Editing a nanobody against a DUF5666 protein

The target was a DUF5666 domain-containing protein from an unclassified member of Candidatus Omnitrophota, and the sequence used may be just one domain of it. The site lay mostly on its beta strands, with a few loop residues alongside.

Target sequence: MERISNVSVLGVDLTQSKLTVWRKKHDSGRIIDVLTTFFVVKNTQIKDMHSNTLYLTSIKPKDRVTVDFVKEKDGRFIASNVVMVAKLHGRR

Starting binder, a nanobody of 115 residues: QVQLVESGGGLVQAGGSLRLSCAASGFTSPIFIMAWYRQAPGKEREWVAAIVVKSGTTKYADSVKGRFTISRDNAKNTVYLQMNSLKPEDTAVYYCYVDSRRDYWGQGTQVTVSA

In silico complex, binder last:
């Protein structure tokens, strides 16, 4: 199981239960920007920093999350845990 | 069938502008994200800009922030990349990307920025 920490949410897709984040990655001595999409499944736990249960609908663009995930044989990243570490100030 | 048709690439002098277009058609599922990636010779493909279709939220790689603008025509499923203040390091093949039921990639359009 792998982890990506404190990354910015680009968006969520409620129709296909996906969460996309953007992050920086080191690549051969460079830093590049990448998008990573996680599939949210029945077993995925979504929580805040106080372990209160959240839902995919709770996650908004520019929120910051930490994601625990596994890579499936088909190349999909499946989220095991999503922790909301910061909400965008002033979100309505 | 799904089609992504890119246009607007070309040769331009440093400091110049180009506007790329990507017309998306044939989608039977809602589009989640439209984006632009680029790949320079000998480098890995990198994300440049993205727009989340439903919310209109945009995000840019740091290397292009303030110079490039992604936008979308809601009626046409067409995404644009306005590229201003172009630099030689922006030289790359630019790819349209769509995330819907799965990912789709365009064939790419060459942008060359001469000194």
């Amino acid at each position: 199981m792998e982890r990506i920490s404190n990354v910015s949410v680009l968006g969520v897709d409620l129709t296909q239960s996906k969460l996309t984040v953007w992050r920086k990655k080191h690549d051969s001595g460079r830093i590049i920007d990448v998008l990573t999409t996680f599939f949210v499944v029945k077993n995925t736990q979504i929580k805040d920093m106080h372990s209160n249960t959240l839902y995919l609908t709770s996650i908004k663009p520019k929120d910051r999350v930490t994601v625990d995930f596994v890579k499936e044989k088909d190349g999909r990243f499946i989220a095991s845990n999503v922790v909301m570490v910061a909400k965008l100030h002033g979100r309505r | 069938q799904v089609q992504l048709v890119e246009s607007g690439g070309g040769l331009v002098q440093a400091g110049g502008s180009l506007r790329l277009s990507c017309a998306a058609s044939g989608f039977t599922s809602p589009i989640f994200i439209m984006a632009w990636y680029r790949q320079a010779p000998g480098k890995e493909r990198e994300w440049v800009a993205a727009i989340v279709v439903k919310s209109g939220t945009t995000k840019y790689a740091d290397s292009v922030k303030g110079r490039f603008t992604i936008s979308r025509d809601n009626a046409k499923n067409t995404v644009y990349l306005q590229m201003n203040s172009l630099k030689p390091e922006d030289t790359a093949v630019y790819y349209c990307y769509v995330d819907s039921r799965r990912d789709y990639w365009g064939q790419g359009t060459q942008v060359t920025v001469s000194a």

All structures and outcomes were computed rather than measured, so read every effect on binding as a prediction. Numbering runs sequentially along each chain, without an antibody scheme. Each round began from the best design so far, the parent sequence.

Round 1 changed I to R at position 33, K to Y at 54 and K to T at 59. Binder I33 had rested on target L10 and T20, K59 on target W22, and K54 had no steady partner. The variant was predicted to bind far less readily and was dropped. It had no reliable pose to show which edit was responsible.

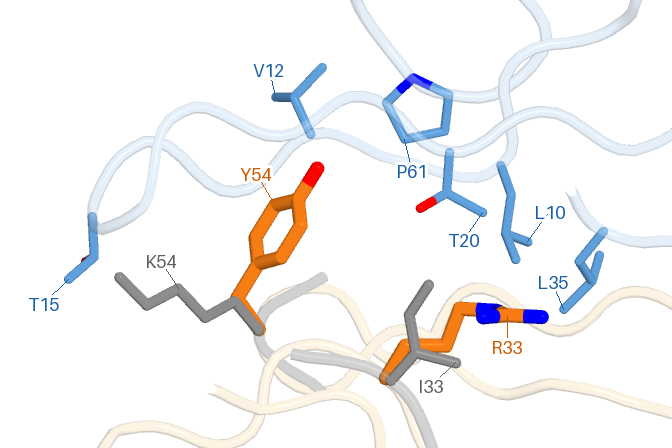
I to R at 33 and K to Y at 54, overlaid on the parent pose near target L10, V12 and T20, with old side chains gray, new ones orange and target residues blue. Each close-up shows one of several predicted models, with close polar atoms joined by dashes; the description keeps to bonds found in a majority of the models.

Round 2 changed A to V at position 50, which had grazed target L10 and L35, and S to A at 55, which had no steady contact. Predicted binding was weaker, so the parent sequence stayed. The pose was uncertain, though valine may have crowded a tight spot.

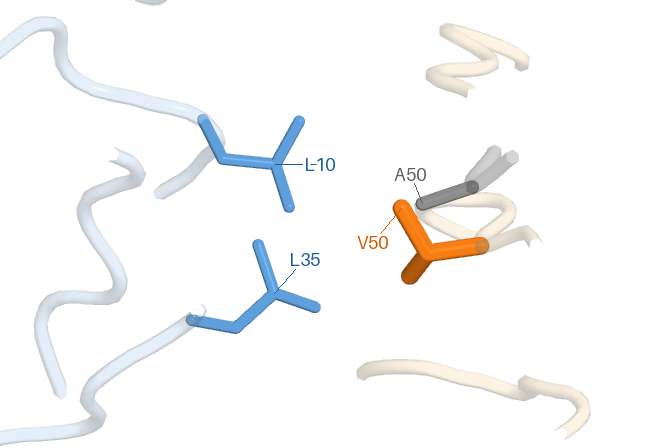
A to V at 50, with target L10 and L35.

Round 3 changed S to Q at position 29 and P to E at 30, both of which had brushed target Q16. The pair seemed inconsequential for modelled binding and was not kept. Binder Q29 hydrogen-bonded to Q16, E30 found no partner, and binder W47 lost a backbone hydrogen bond to target D33, so gains and losses may have cancelled.

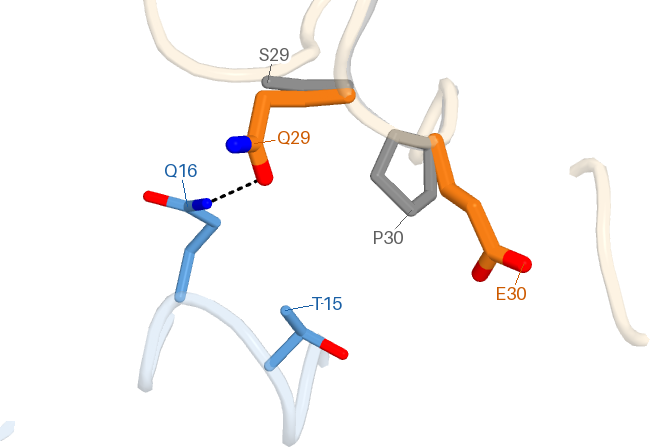
S to Q at 29 and P to E at 30, with target T15 and Q16.

Round 4 changed T to N at position 57, D to H at 99 and S to T at 100. Binder T57 had skimmed target L10 and P61, D99 had a salt bridge to target K18, and S100 had backbone hydrogen bonds to target Q16 and K18. Predicted affinity fell sharply, and the edits were discarded. No dependable pose emerged, but disturbing CDR3 beside K18 was one possible cause.

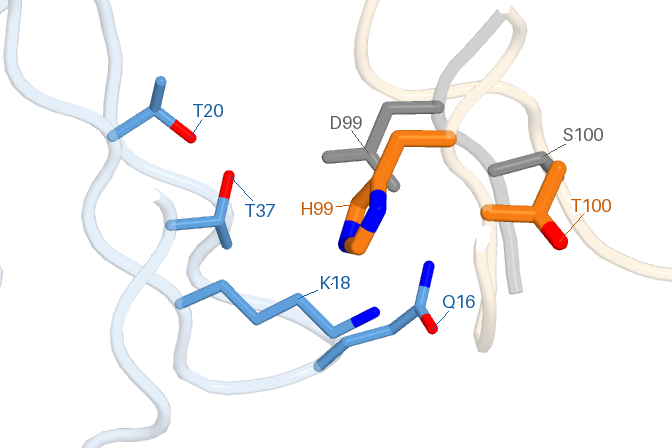
D to H at 99 and S to T at 100, with target Q16 and K18.

Round 5 changed S to T at position 29, F to L at 32 and D to G at 99. Binder S29 had brushed target Q16, F32 had covered target G11, V12, D13 and T20, and D99 had paired with target K18. The result was a large predicted loss, leaving the parent sequence in place. Removing the aromatic ring may have hurt, though three edits and an unsettled pose left the cause open.

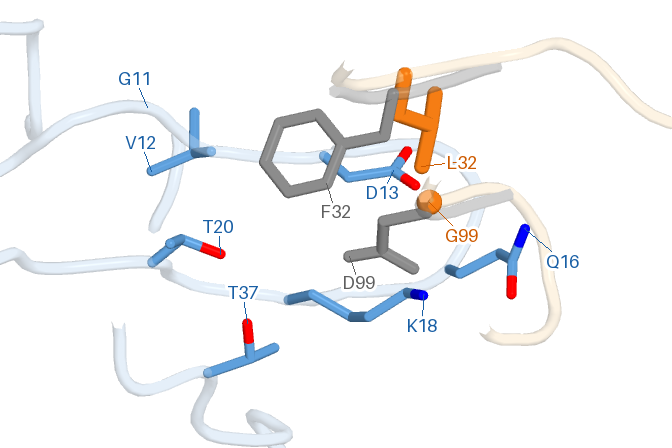
F to L at 32 and D to G at 99, overlaid on the parent pose near target G11, V12, D13, K18 and T20.

Round 6 changed F to Y at position 32, S to W at 55 and T to S at 57. Of the old residues, only F32 had made firm contact, over target G11 to D13 and T20. After these edits the binder showed a large gain in predicted affinity and became the parent sequence.

Binder Y32 kept the ring's contacts, reached target K18, and hydrogen-bonded to target T20 and the backbone of G11, V12 and T20. Binder W55 spread over target L10, G11, V12, K60 and P61, while S57 only grazed L10. Glycine leaves backbone exposed, which probably suited both a flat ring and a hydroxyl, although no edit was tested alone here.

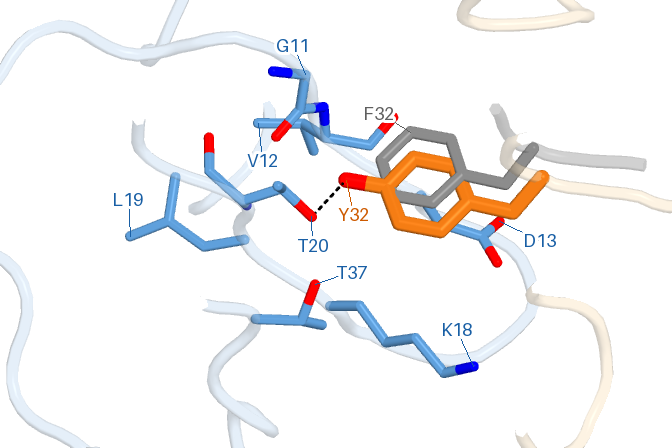
F to Y at 32, with target G11, V12, D13, K18 and T20.

Round 7 changed I to H at position 33, which had touched target T20, and W to Y at 55, which had spanned target L10 to V12, K60 and P61. This binder was predicted to engage far less readily and was set aside. Its pose was unresolved, but both edits put more polar groups where hydrophobic contact may have mattered.

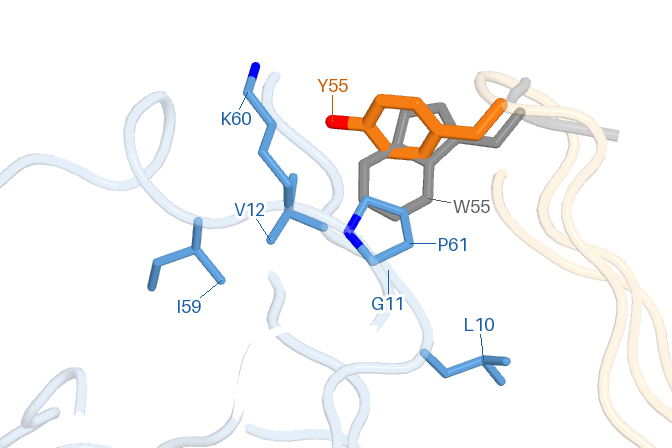
W to Y at 55, with target L10, G11, V12, K60 and P61.

Round 8 changed I to V at position 33, against target T20, and R to Y at 101, at the fringe of target Q16 and K18. Computed binding was much weaker than that of the parent sequence, which was retained. With no trustworthy pose, the shorter side chain and the added ring both remained suspects.

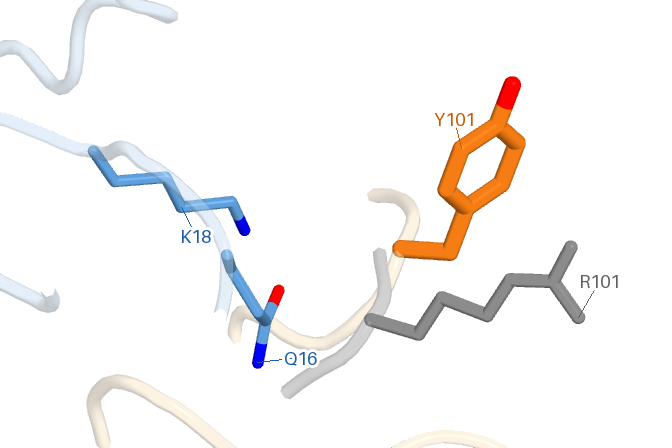
R to Y at 101, with target Q16 and K18.

Round 9 changed K to R at position 54, which had no steady contact, and W to D at 55, which had covered the patch around target G11 and P61. The pair appeared unfavorable to predicted binding and was dropped. Binder R54 only grazed target L14, and D55 target P61. A small, charged side chain probably could not replace tryptophan's broad surface.

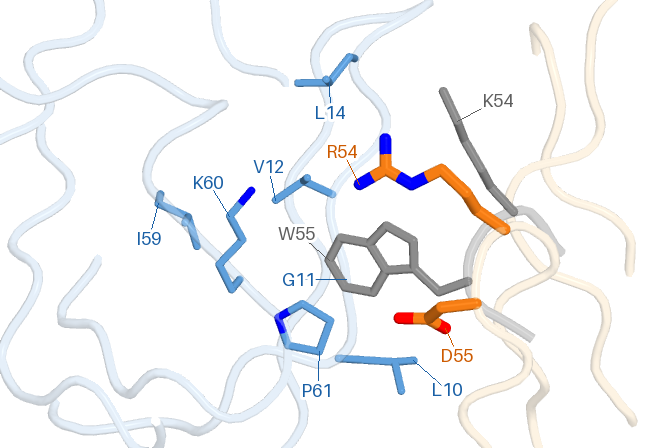
W to D at 55 and K to R at 54, with target G11, V12, L14 and P61.

Round 10 changed K to A at position 59, where lysine had leaned on target L10 and W22. Predicted affinity rose, and the edit was carried forward. Binder A59 still touched W22, while W47 gained contact with target V34 and S57 with target P61. Removing a long, charged side chain may have let these nonpolar surfaces settle together.

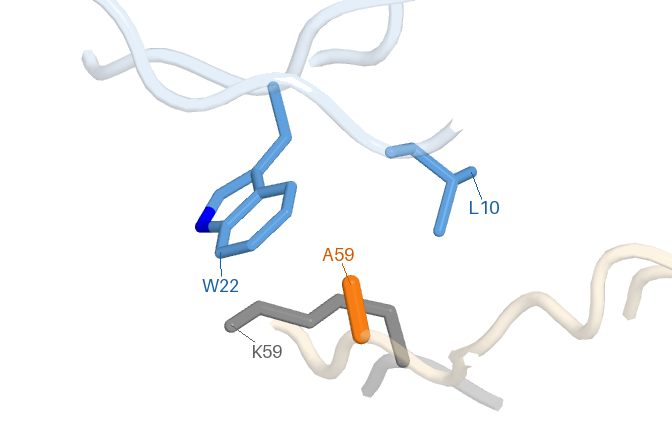
K to A at 59, with target L10 and W22.

Round 11 changed D to Q at position 99, the salt bridge partner of target K18. The prediction was parity, so aspartate stayed. Binder Q99 hydrogen-bonded to target K18 and T37, suggesting that neutral polar contacts could replace the charge pair. Lost charge alone was thus unlikely to explain rounds 4 and 5.

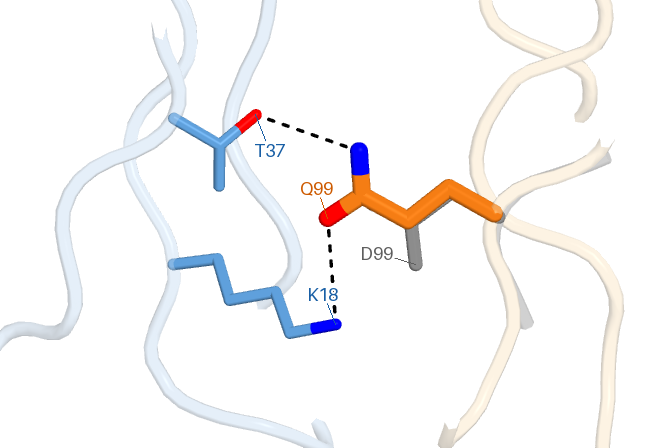
D to Q at 99, with target K18 and T37.

Round 12 changed V to T at position 52, which had rested on target L10, and G to N at 56, which had no steady partner. Afterward the binder showed a gain in computed affinity and became the parent sequence. Binder T52 still touched L10 and N56 remained free, so their own contacts did not explain it. New packing of binder I33 on target L10 and A50 on target L35 hinted at a closer fit.

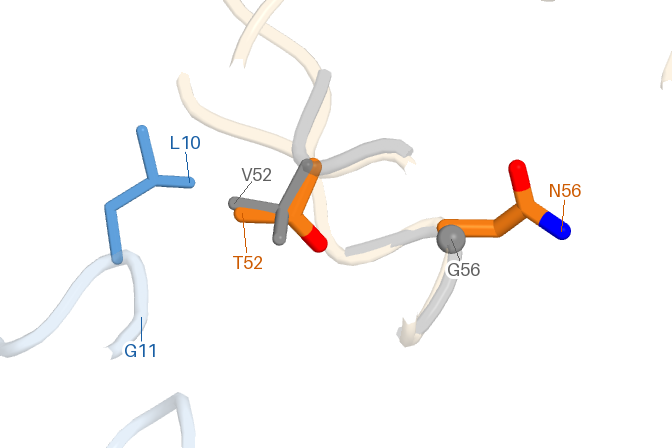
V to T at 52 and G to N at 56, with target L10 and G11.

Round 13 changed R to N at position 101, which had skimmed target Q16 and K18. The variant was expected to bind as before and was not adopted. Binder N101 only brushed Q16, consistent with a peripheral position.

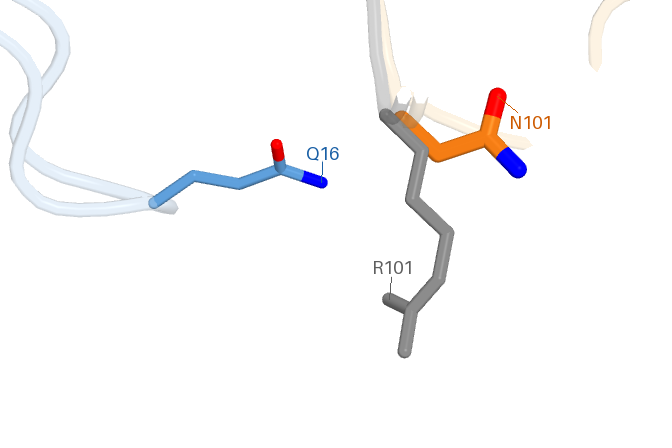
R to N at 101, with target Q16.

Round 14 changed S to G at position 57, where serine by now hydrogen-bonded to the backbone of target L10 and sat against P61. Predicted binding was far weaker, so serine stayed. Binder G57 made only faint contact with L10. Losing the hydroxyl, perhaps together with a looser loop, was the likely cost.

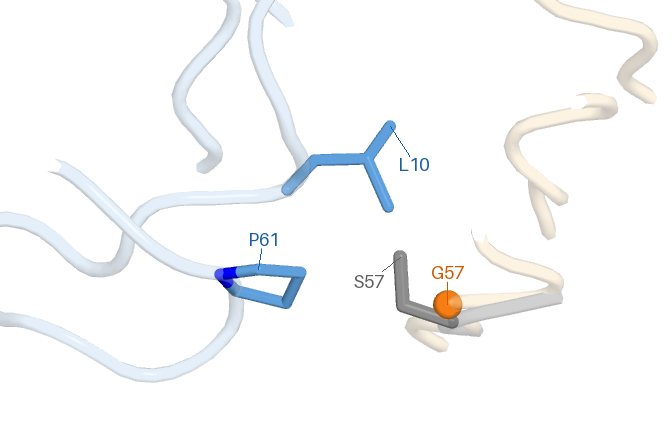
S to G at 57, with target L10 and P61.

Round 15 changed T to F at position 52, S to F at 57 and R to T at 101. Binder T52 had touched target L10, S57 had held L10 and P61, and R101 had grazed target Q16 and K18. The set seemed strongly unfavorable to modelled binding and was discarded. The pose shifted: binder F52 covered target L10, G11 and T20, while Y32 lost its packing on the latter two. Binder F57 lacked serine's hydrogen bond, and T101 stayed peripheral. The ring at 52 may have displaced the tyrosine.

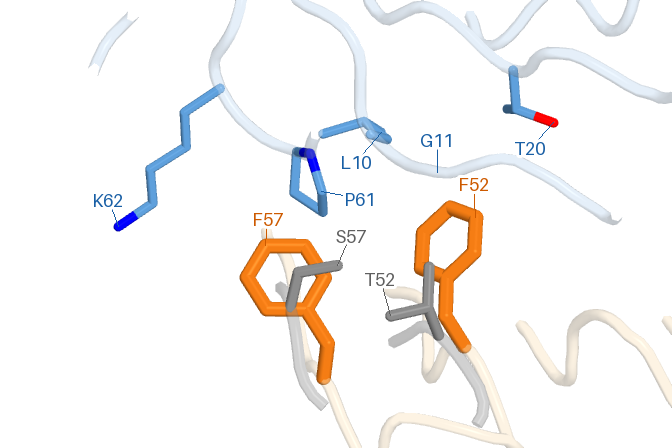
T to F at 52 and S to F at 57, with target L10, G11, T20 and P61.

Round 16 changed W to Y at position 55, where tryptophan had covered target G11, V12 and P61. Predicted affinity fell, and tryptophan was kept. Binder Y55 reached only P61, and S100 lost its backbone hydrogen bond to target K18. The smaller ring apparently could not span the patch. The steeper loss in round 7 suggested that histidine at 33 had added harm, though the parent sequences differed.

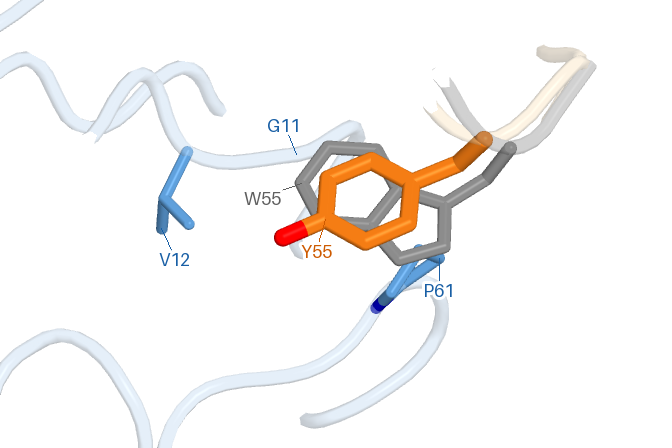
W to Y at 55, with target G11, V12 and P61.

The best design came from round 12. It carried Y32, T52, W55, N56, S57 and A59, had a confidently modelled interface, and was predicted to bind far better than the start.

Final sequence: QVQLVESGGGLVQAGGSLRLSCAASGFTSPIYIMAWYRQAPGKEREWVAAITVKWNSTAYADSVKGRFTISRDNAKNTVYLQMNSLKPEDTAVYYCYVDSRRDYWGQGTQVTVSA

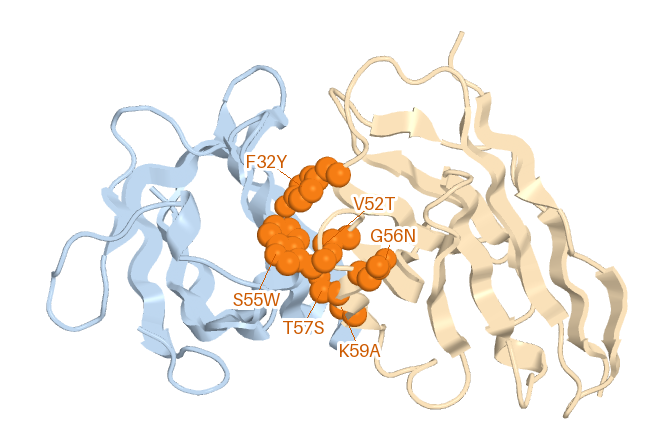
The final complex, with the target pale blue, the binder pale orange and side chains that differ from the start as orange spheres.

Against this target, the predictions favored broad rings and hydrogen bonds along target L10 to D13. In the binder, that meant tyrosine at 32 reaching target G11 and T20, tryptophan at 55 spanning target G11, V12 and P61, and serine at 57 bonding to the backbone of target L10. Binder I33 and a compact T52 filled in around L10, while W47 and a small A59 met target W22. Binder D62 paired with target K24 but was never varied, and either aspartate or glutamine at 99 served target K18.

The predictions argued against shrinking binder position 55, removing the hydroxyl at 57 or keeping lysine at 59. Replacing I33 or adding bulk at 50 or 52 also looked risky, though those edits were only tried alongside others.